Side-chain replacements in a minibinder against a Bacteroidota ankyrin repeat protein

A methionine, with its long, flexible, sulfur-bearing side chain, lies on a helix near the start of the target sequence, taken from an ankyrin repeat domain-containing protein of Bacteroidota. The site around it is mostly helical and mixes nonpolar with charged residues.

The target sequence is: MLQYPPKILMAFGETFEDNEKIQNWLLKNGYPELAALSSAIRGSEEAVKWLIANRFPHLAVLDGAIDNDPKAYAWLKKNDMDFLITFAEACNNKLPALKLLAENKLDIFVHLAQKIIKFRDNKTFDYHKIHF

The starting design, an 86-residue minibinder, is: MSEEERIEFIREVRKDLFDIFYPGDIPESFQASLYFVLDQLDKDDKLYFEKVLKFLKALAEAVKDNPELVKKIKKLMEKINKRYRQ

Predicted structure:
């Protein structure tokens, strides 16, 4: 994820703000893996399968780590993906991870983590409001 | 103004900002500053729109040779001014 330009990372973050236009923009502009990662984090199992089938297993595993799957964290550690571990912890509101990102001038990833936290908090709220 | 109306307006502003920034060629300094603008909107501060207006005014001048982009920016500024007119 460190390889993406800031403009692309900002677009990815905005997909969590109910903006289908920006997600379609990512898909059409050469970043289908980030559109898929957004869908995966938002609950799409089809997007997870797409990430694996299209040679982005590290992003599929990142989604699992964001969901606190210990197997996902173990995979990331085995493959020396320390940044993805830190980012996943930040998405789970772990203060040491958020502080580490900020101290290393990775404020865009603090922003992304906060968007994902907000999305997940709103999804929990919507679950309690449900729908029949 | 209700809290729900304010939240919906902020979402509308965010969508308009992204419509300006993503089909257009925006100077990199303004692209970097968009992060700060979005962070201010996320904090839900009622006074942040004055800062957003200053940002949009500077952007419109920077892209003055692109009339379609200037039109989108001015439309968003008018929408914000109408909502928070002084």

Every structure and binding effect described here is predicted by computation, not measured. Each variant makes its replacements in the best binder so far, called the incumbent.

The variant with tyrosine 22 to arginine and glutamine 31 to glutamate is predicted to perform worse than the starting design. The replacements put charges on the binder's first and second helices. Neither design can be placed reliably on the target, so contacts offer no explanation, and the starting design stays.

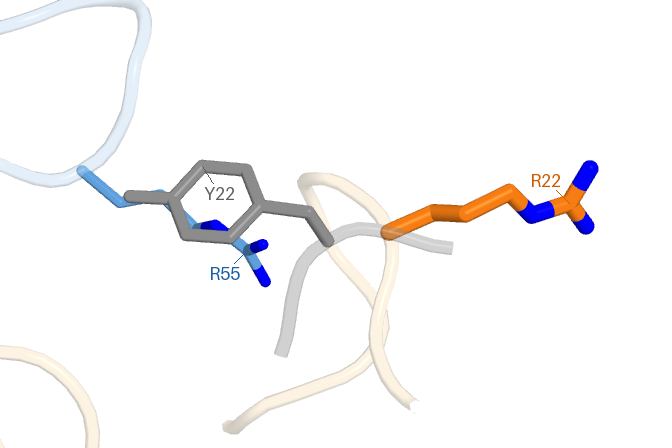
Tyrosine 22 to arginine with target Arg55, the old binder laid onto the new pose (old side chain gray, new orange, target residues blue). Here and below, any dashes link polar atoms that lie close in one sampled model; only those that persist from model to model count as bonds in the text.

Under isoleucine 26 to phenylalanine and tyrosine 35 to leucine, predicted affinity goes up, and both are kept. The binder now takes a definite position. Leu35, on the second helix, lies against target Met10, Asp107, Ile108 and His111, while Phe26, in a loop, only grazes target Lys7. A compact nonpolar leucine plausibly fits there better than tyrosine, although the two replacements are not tested apart.

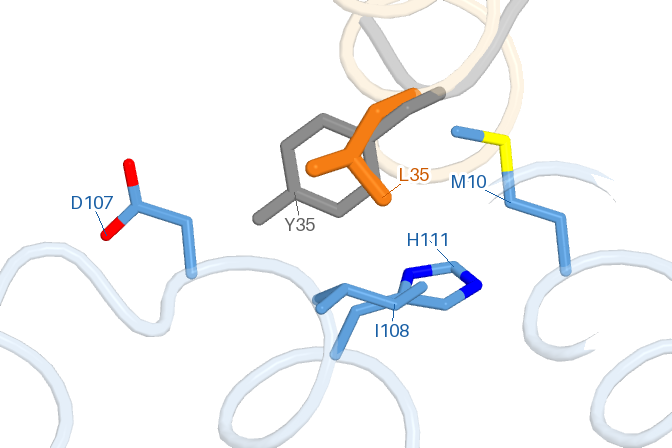
Tyrosine 35 to leucine, with target Met10, Asp107, Ile108 and His111.

Built from this incumbent, the leucine 35 to asparagine variant is modelled as a far weaker binder. Where leucine nestled between target Met10 and Ile108, there is now a polar amide of similar size, and no dependable complex forms. The position seems to need a nonpolar side chain, since burying an amide without hydrogen-bond partners is costly.

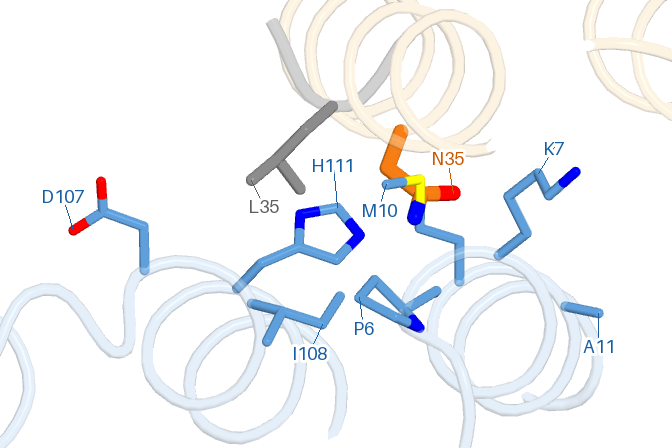
Leucine 35 to asparagine, laid onto the earlier pose, with target Met10, Asp107, Ile108 and His111.

Carrying leucine 35 to methionine and leucine 38 to lysine, the binder is expected to attach far less firmly. In the incumbent, Leu35 meets the target patch around Met10, and Leu38, a helical turn away, rests against target Glu14. Lysine could in principle pair with that glutamate, yet the variant finds no clear placement. Either replacement may be responsible, and both leucines stay.

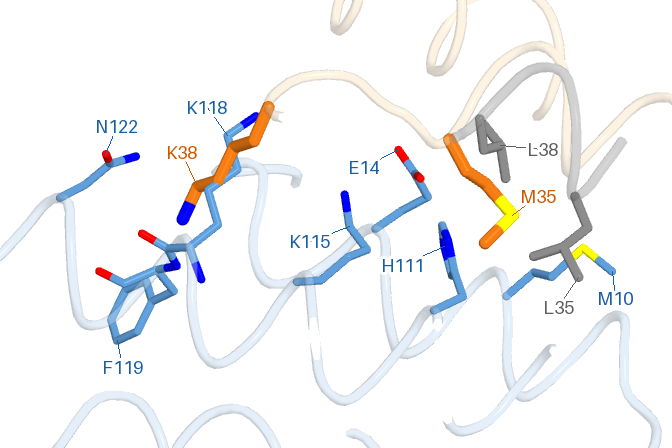
Leucine 35 to methionine and leucine 38 to lysine, laid onto the earlier pose, with target Met10, Glu14, His111 and Lys115.

The computed effect of proline 23 to valine with glutamate 28 to alanine is greatly reduced engagement. The binder's position becomes uncertain, although neither the loop's Pro23 nor the second helix's Glu28 touches the target consistently in the incumbent. Contacts therefore do not explain the loss; one possibility is that proline's rigid ring holds the loop in shape.

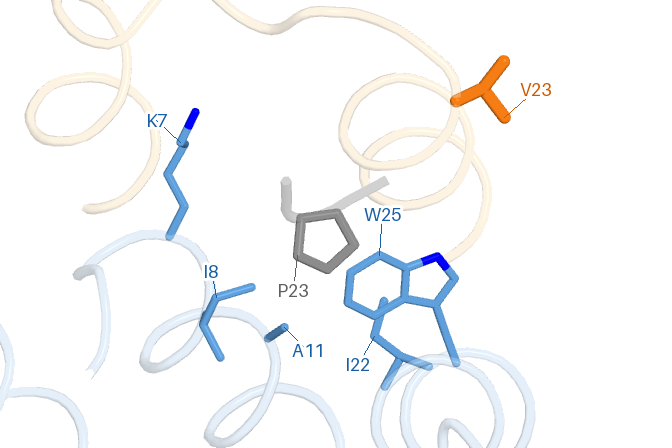
Proline 23 to valine, laid onto the earlier pose, with target Lys7, Ala11 and Trp25.

The variant with phenylalanine 18 to histidine and aspartate 39 to asparagine is predicted to be a much worse binder. In the incumbent, Phe18 on the first helix presses against target Ile22, and Asp39 on the second hydrogen-bonds to target His111. The variant has no settled binding mode, which could reflect a more polar ring beside the isoleucine, the lost charge beside the histidine, or both.

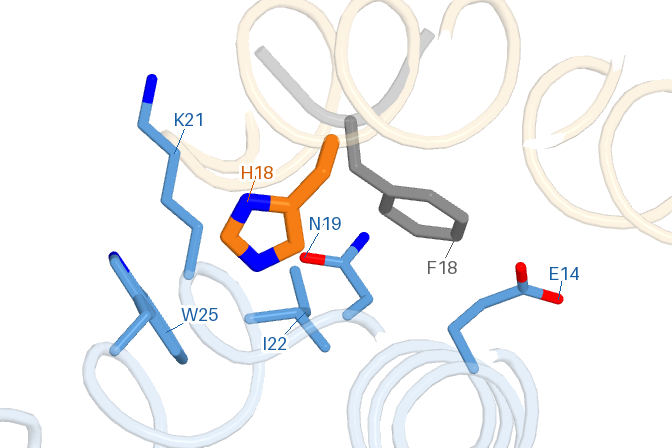
Phenylalanine 18 to histidine, laid onto the earlier pose, with target Glu14, Ile22 and Trp25.

With tyrosine 22 to leucine and glycine 24 to alanine, the design performs far better in the calculation and becomes the incumbent. Binder Leu22 keeps the tyrosine's contact with target Trp25 and adds a backbone hydrogen bond to target Lys7, which the loop's Ala24, like the glycine, merely brushes. Binder Pro23 also gains a backbone hydrogen bond to that lysine, and binder Gln31 bonds to the lysine's backbone. A smaller side chain and a stiffer loop may together let this region seat more closely.

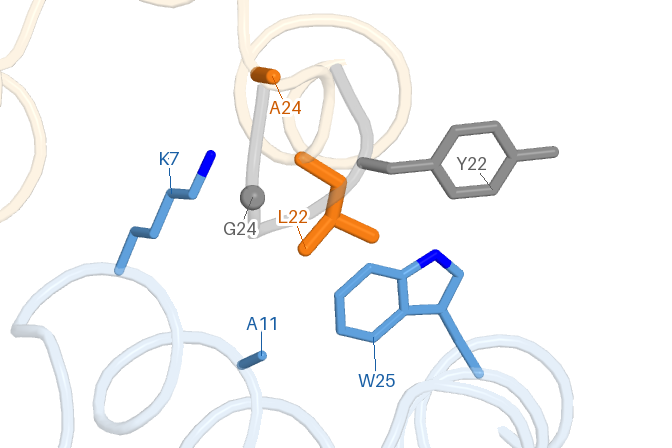
Tyrosine 22 to leucine and glycine 24 to alanine, with target Lys7, Ala11 and Trp25.

Under leucine 38 to arginine and aspartate 39 to serine, predicted affinity falls steeply. In the current incumbent, Leu38 lies against target Met10, and Asp39 both touches and hydrogen-bonds to target His111. The variant cannot be positioned with confidence. Arginine probably suits the methionine poorly, and serine may be too short to reach the histidine.

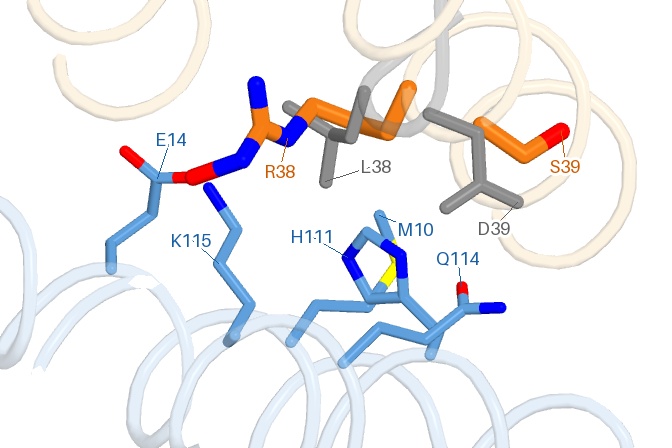
Leucine 38 to arginine and aspartate 39 to serine, with target Met10, Glu14 and His111.

The variant built with glutamine 31 to aspartate and lysine 51 to glutamate is modelled as the stronger binder, and both replacements carry forward. Binder Asp31 gives up the glutamine's hydrogen bond to the backbone of target Lys7, keeps its contact with target Pro6 and adds one with Met10. Position 51, on the third helix, has no lasting contact before or after. The gain may come from the new packing or from the binder's more negative charge.

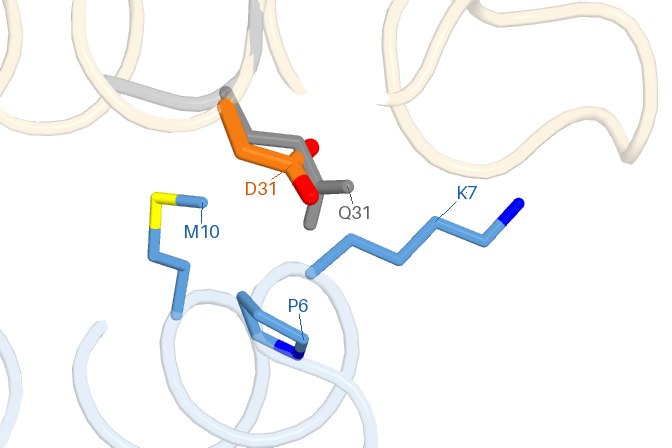
Glutamine 31 to aspartate, with target Pro6, Lys7 and Met10.

Carrying phenylalanine 21 to methionine and leucine 22 to valine, the binder is expected to hold much less firmly. On the first helix, Phe21 covered target Ala11, whereas Met21 makes a backbone hydrogen bond to target Lys7. Val22 still touches target Trp25, but binder Phe18 moves from that tryptophan to target Met10, Ala11 and Glu14, and binder Pro23 loses its bond to Lys7. The helix appears to shift into a poorer fit.

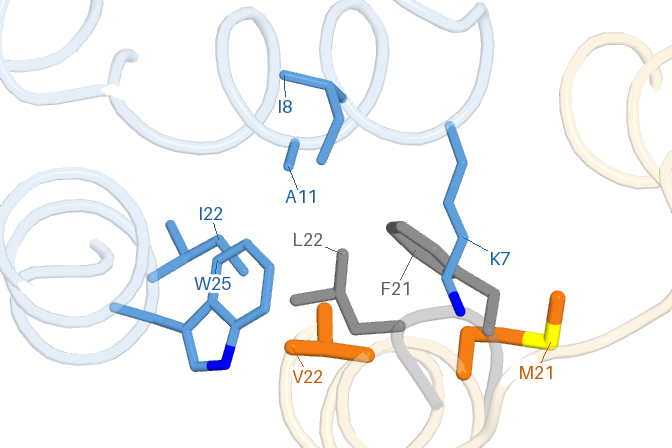
Phenylalanine 21 to methionine and leucine 22 to valine, with target Lys7, Ala11, Ile22 and Trp25.

Phenylalanine 18 to valine improves computed engagement and passes into the incumbent. The ring lay against target Ile22 and Trp25; valine meets target Glu14 and Ile22. Binder Phe21 now also reaches target Met10, and binder Leu22 reaches target Ile22. The smaller nonpolar residue seems to leave its neighbours room to settle.

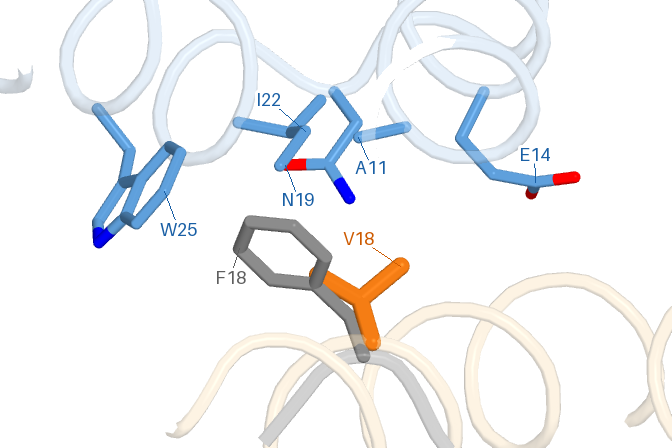
Phenylalanine 18 to valine, with target Glu14, Ile22 and Trp25.

The variant with serine 2 to threonine and lysine 15 to alanine is predicted to bind about as well as the incumbent, which stays. Position 2, in a terminal loop, makes no regular contact in either form. On the first helix, Lys15 only skims target Asp18 and Asn19, and alanine skims Asn19 alone. Both positions appear peripheral, although binder Leu22 loses its contact with target Ile22.

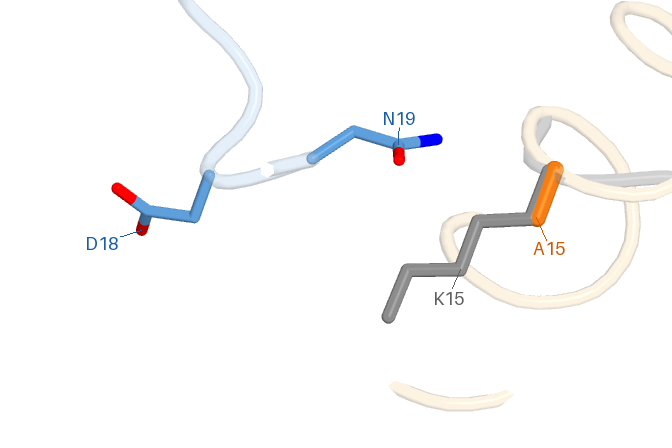
Lysine 15 to alanine, with target Asp18 and Asn19.

The leucine 34 to lysine variant is computed to perform far worse than the incumbent. Leu34, on the second helix, sits against target Met10, and with lysine no reliable complex emerges. As a lone replacement, this is the clearest suggestion that a positive charge is unwelcome against the methionine.

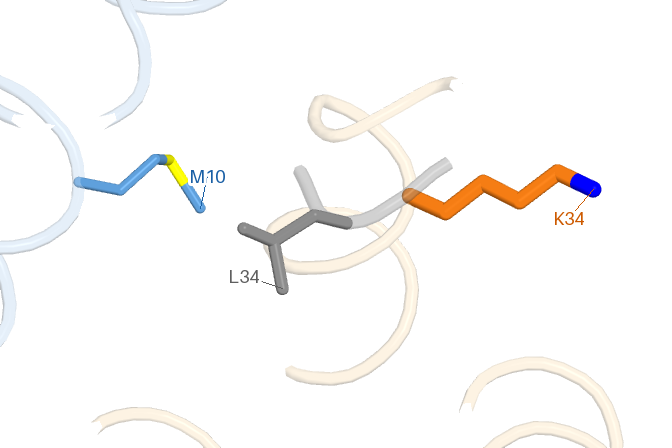
Leucine 34 to lysine, with target Met10.

Under phenylalanine 21 to tyrosine and proline 23 to glutamine, predicted affinity drops sharply. Phe21 lay on target Met10 and Ala11, but tyrosine leans on target Lys7. Binder positions 22 and 23 lose their backbone hydrogen bonds to that lysine, and binder Asp42 loses its bond to target Lys118. A new backbone bond from Ala24 to target Lys7 and a contact from Leu38 to target Glu14 do not compensate. The added hydroxyl, a looser loop, or both may be the cause.

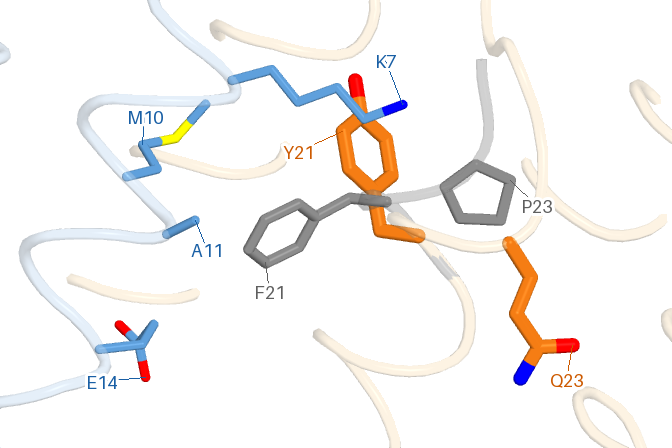
Phenylalanine 21 to tyrosine and proline 23 to glutamine, with target Lys7, Met10, Ala11 and Glu14.

Built with leucine 34 to valine and leucine 38 to arginine, the variant is modelled as much the weaker binder. Both leucines touch target Met10 in the incumbent, and without them the placement is unresolved. Valine may fall short of the methionine, while arginine brings a charge beside it.

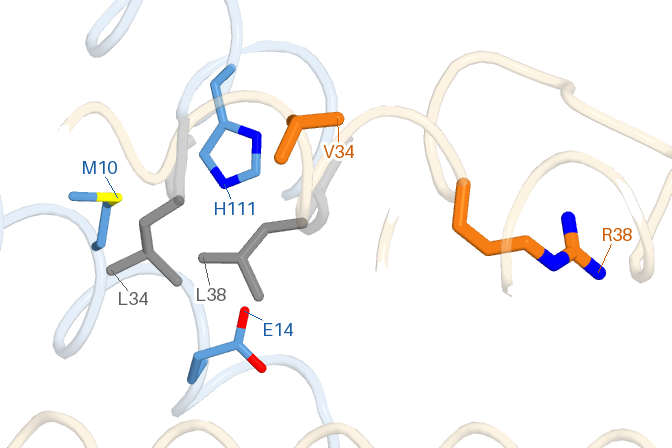
Leucine 34 to valine and leucine 38 to arginine, laid onto the earlier pose, with target Met10, Glu14 and His111.

Carrying proline 23 to lysine and aspartate 42 to glutamate, the binder is expected to attach far less firmly. In the incumbent, Pro23 makes its backbone bond to target Lys7. Asp42, on the second helix, forms a salt bridge with target Lys115 and a backbone hydrogen bond to Lys118, while lying near the target's like-charged Glu17. The variant adopts no well-defined position. Lysine may loosen the loop or repel Lys7, and the longer glutamate may fit its charged surroundings less well.

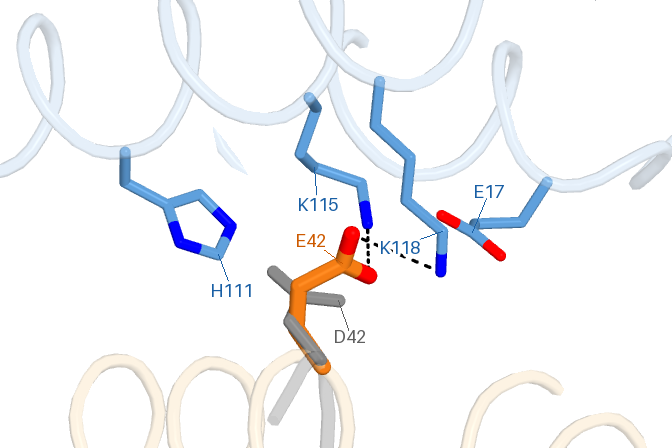
Aspartate 42 to glutamate, with target Glu17, His111, Lys115 and Lys118.

The best design overall is the incumbent established by phenylalanine 18 to valine, which also carries Leu22, Ala24, Phe26, Asp31, Leu35 and Glu51. Its interface is modelled with confidence, and it is predicted to bind far better than the starting design.

Its sequence is: MSEEERIEFIREVRKDLVDIFLPADFPESFDASLLFVLDQLDKDDKLYFEEVLKFLKALAEAVKDNPELVKKIKKLMEKINKRYRQ

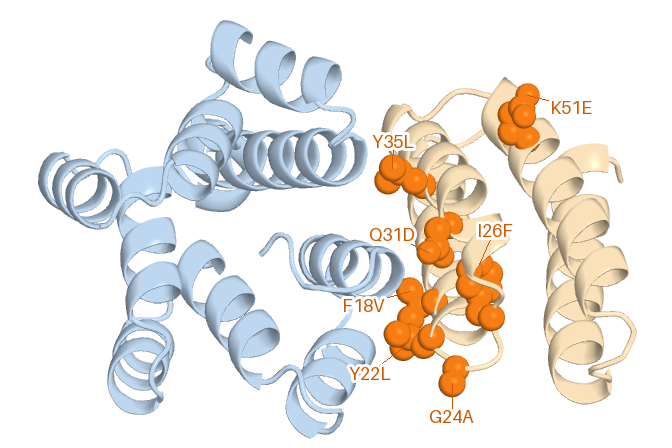
The whole final complex, with the target pale blue, the binder pale orange and side chains that differ from the start as orange spheres.

Against this target, the predictions favor a largely nonpolar surround for Met10, supplied by binder Phe21, Leu34, Leu35 and Leu38, with Asp31 also touching it. Leu35 additionally reaches target Asp107, Ile108 and His111. Toward target Ile22 and Trp25, they favor modest aliphatic side chains: valine over phenylalanine at binder position 18, and leucine at 22, which arrives together with Ala24. The backbone at binder Leu22 and Pro23 hydrogen-bonds to target Lys7. Salt bridges complete the interface, joining binder Arg14 to target Glu14 and Glu17, binder Asp19 to target Lys21, and binder Asp42 to target Lys115, although none is tested alone.

The replacements most clearly disfavored in the binder are a polar amide at 35 and a positive charge at 34. Every variant that puts a positive charge at 38 or replaces Phe21, Pro23 or Asp39 is also predicted to bind far worse. Those replacements always come paired with another, so the case for avoiding them is suggestive rather than settled.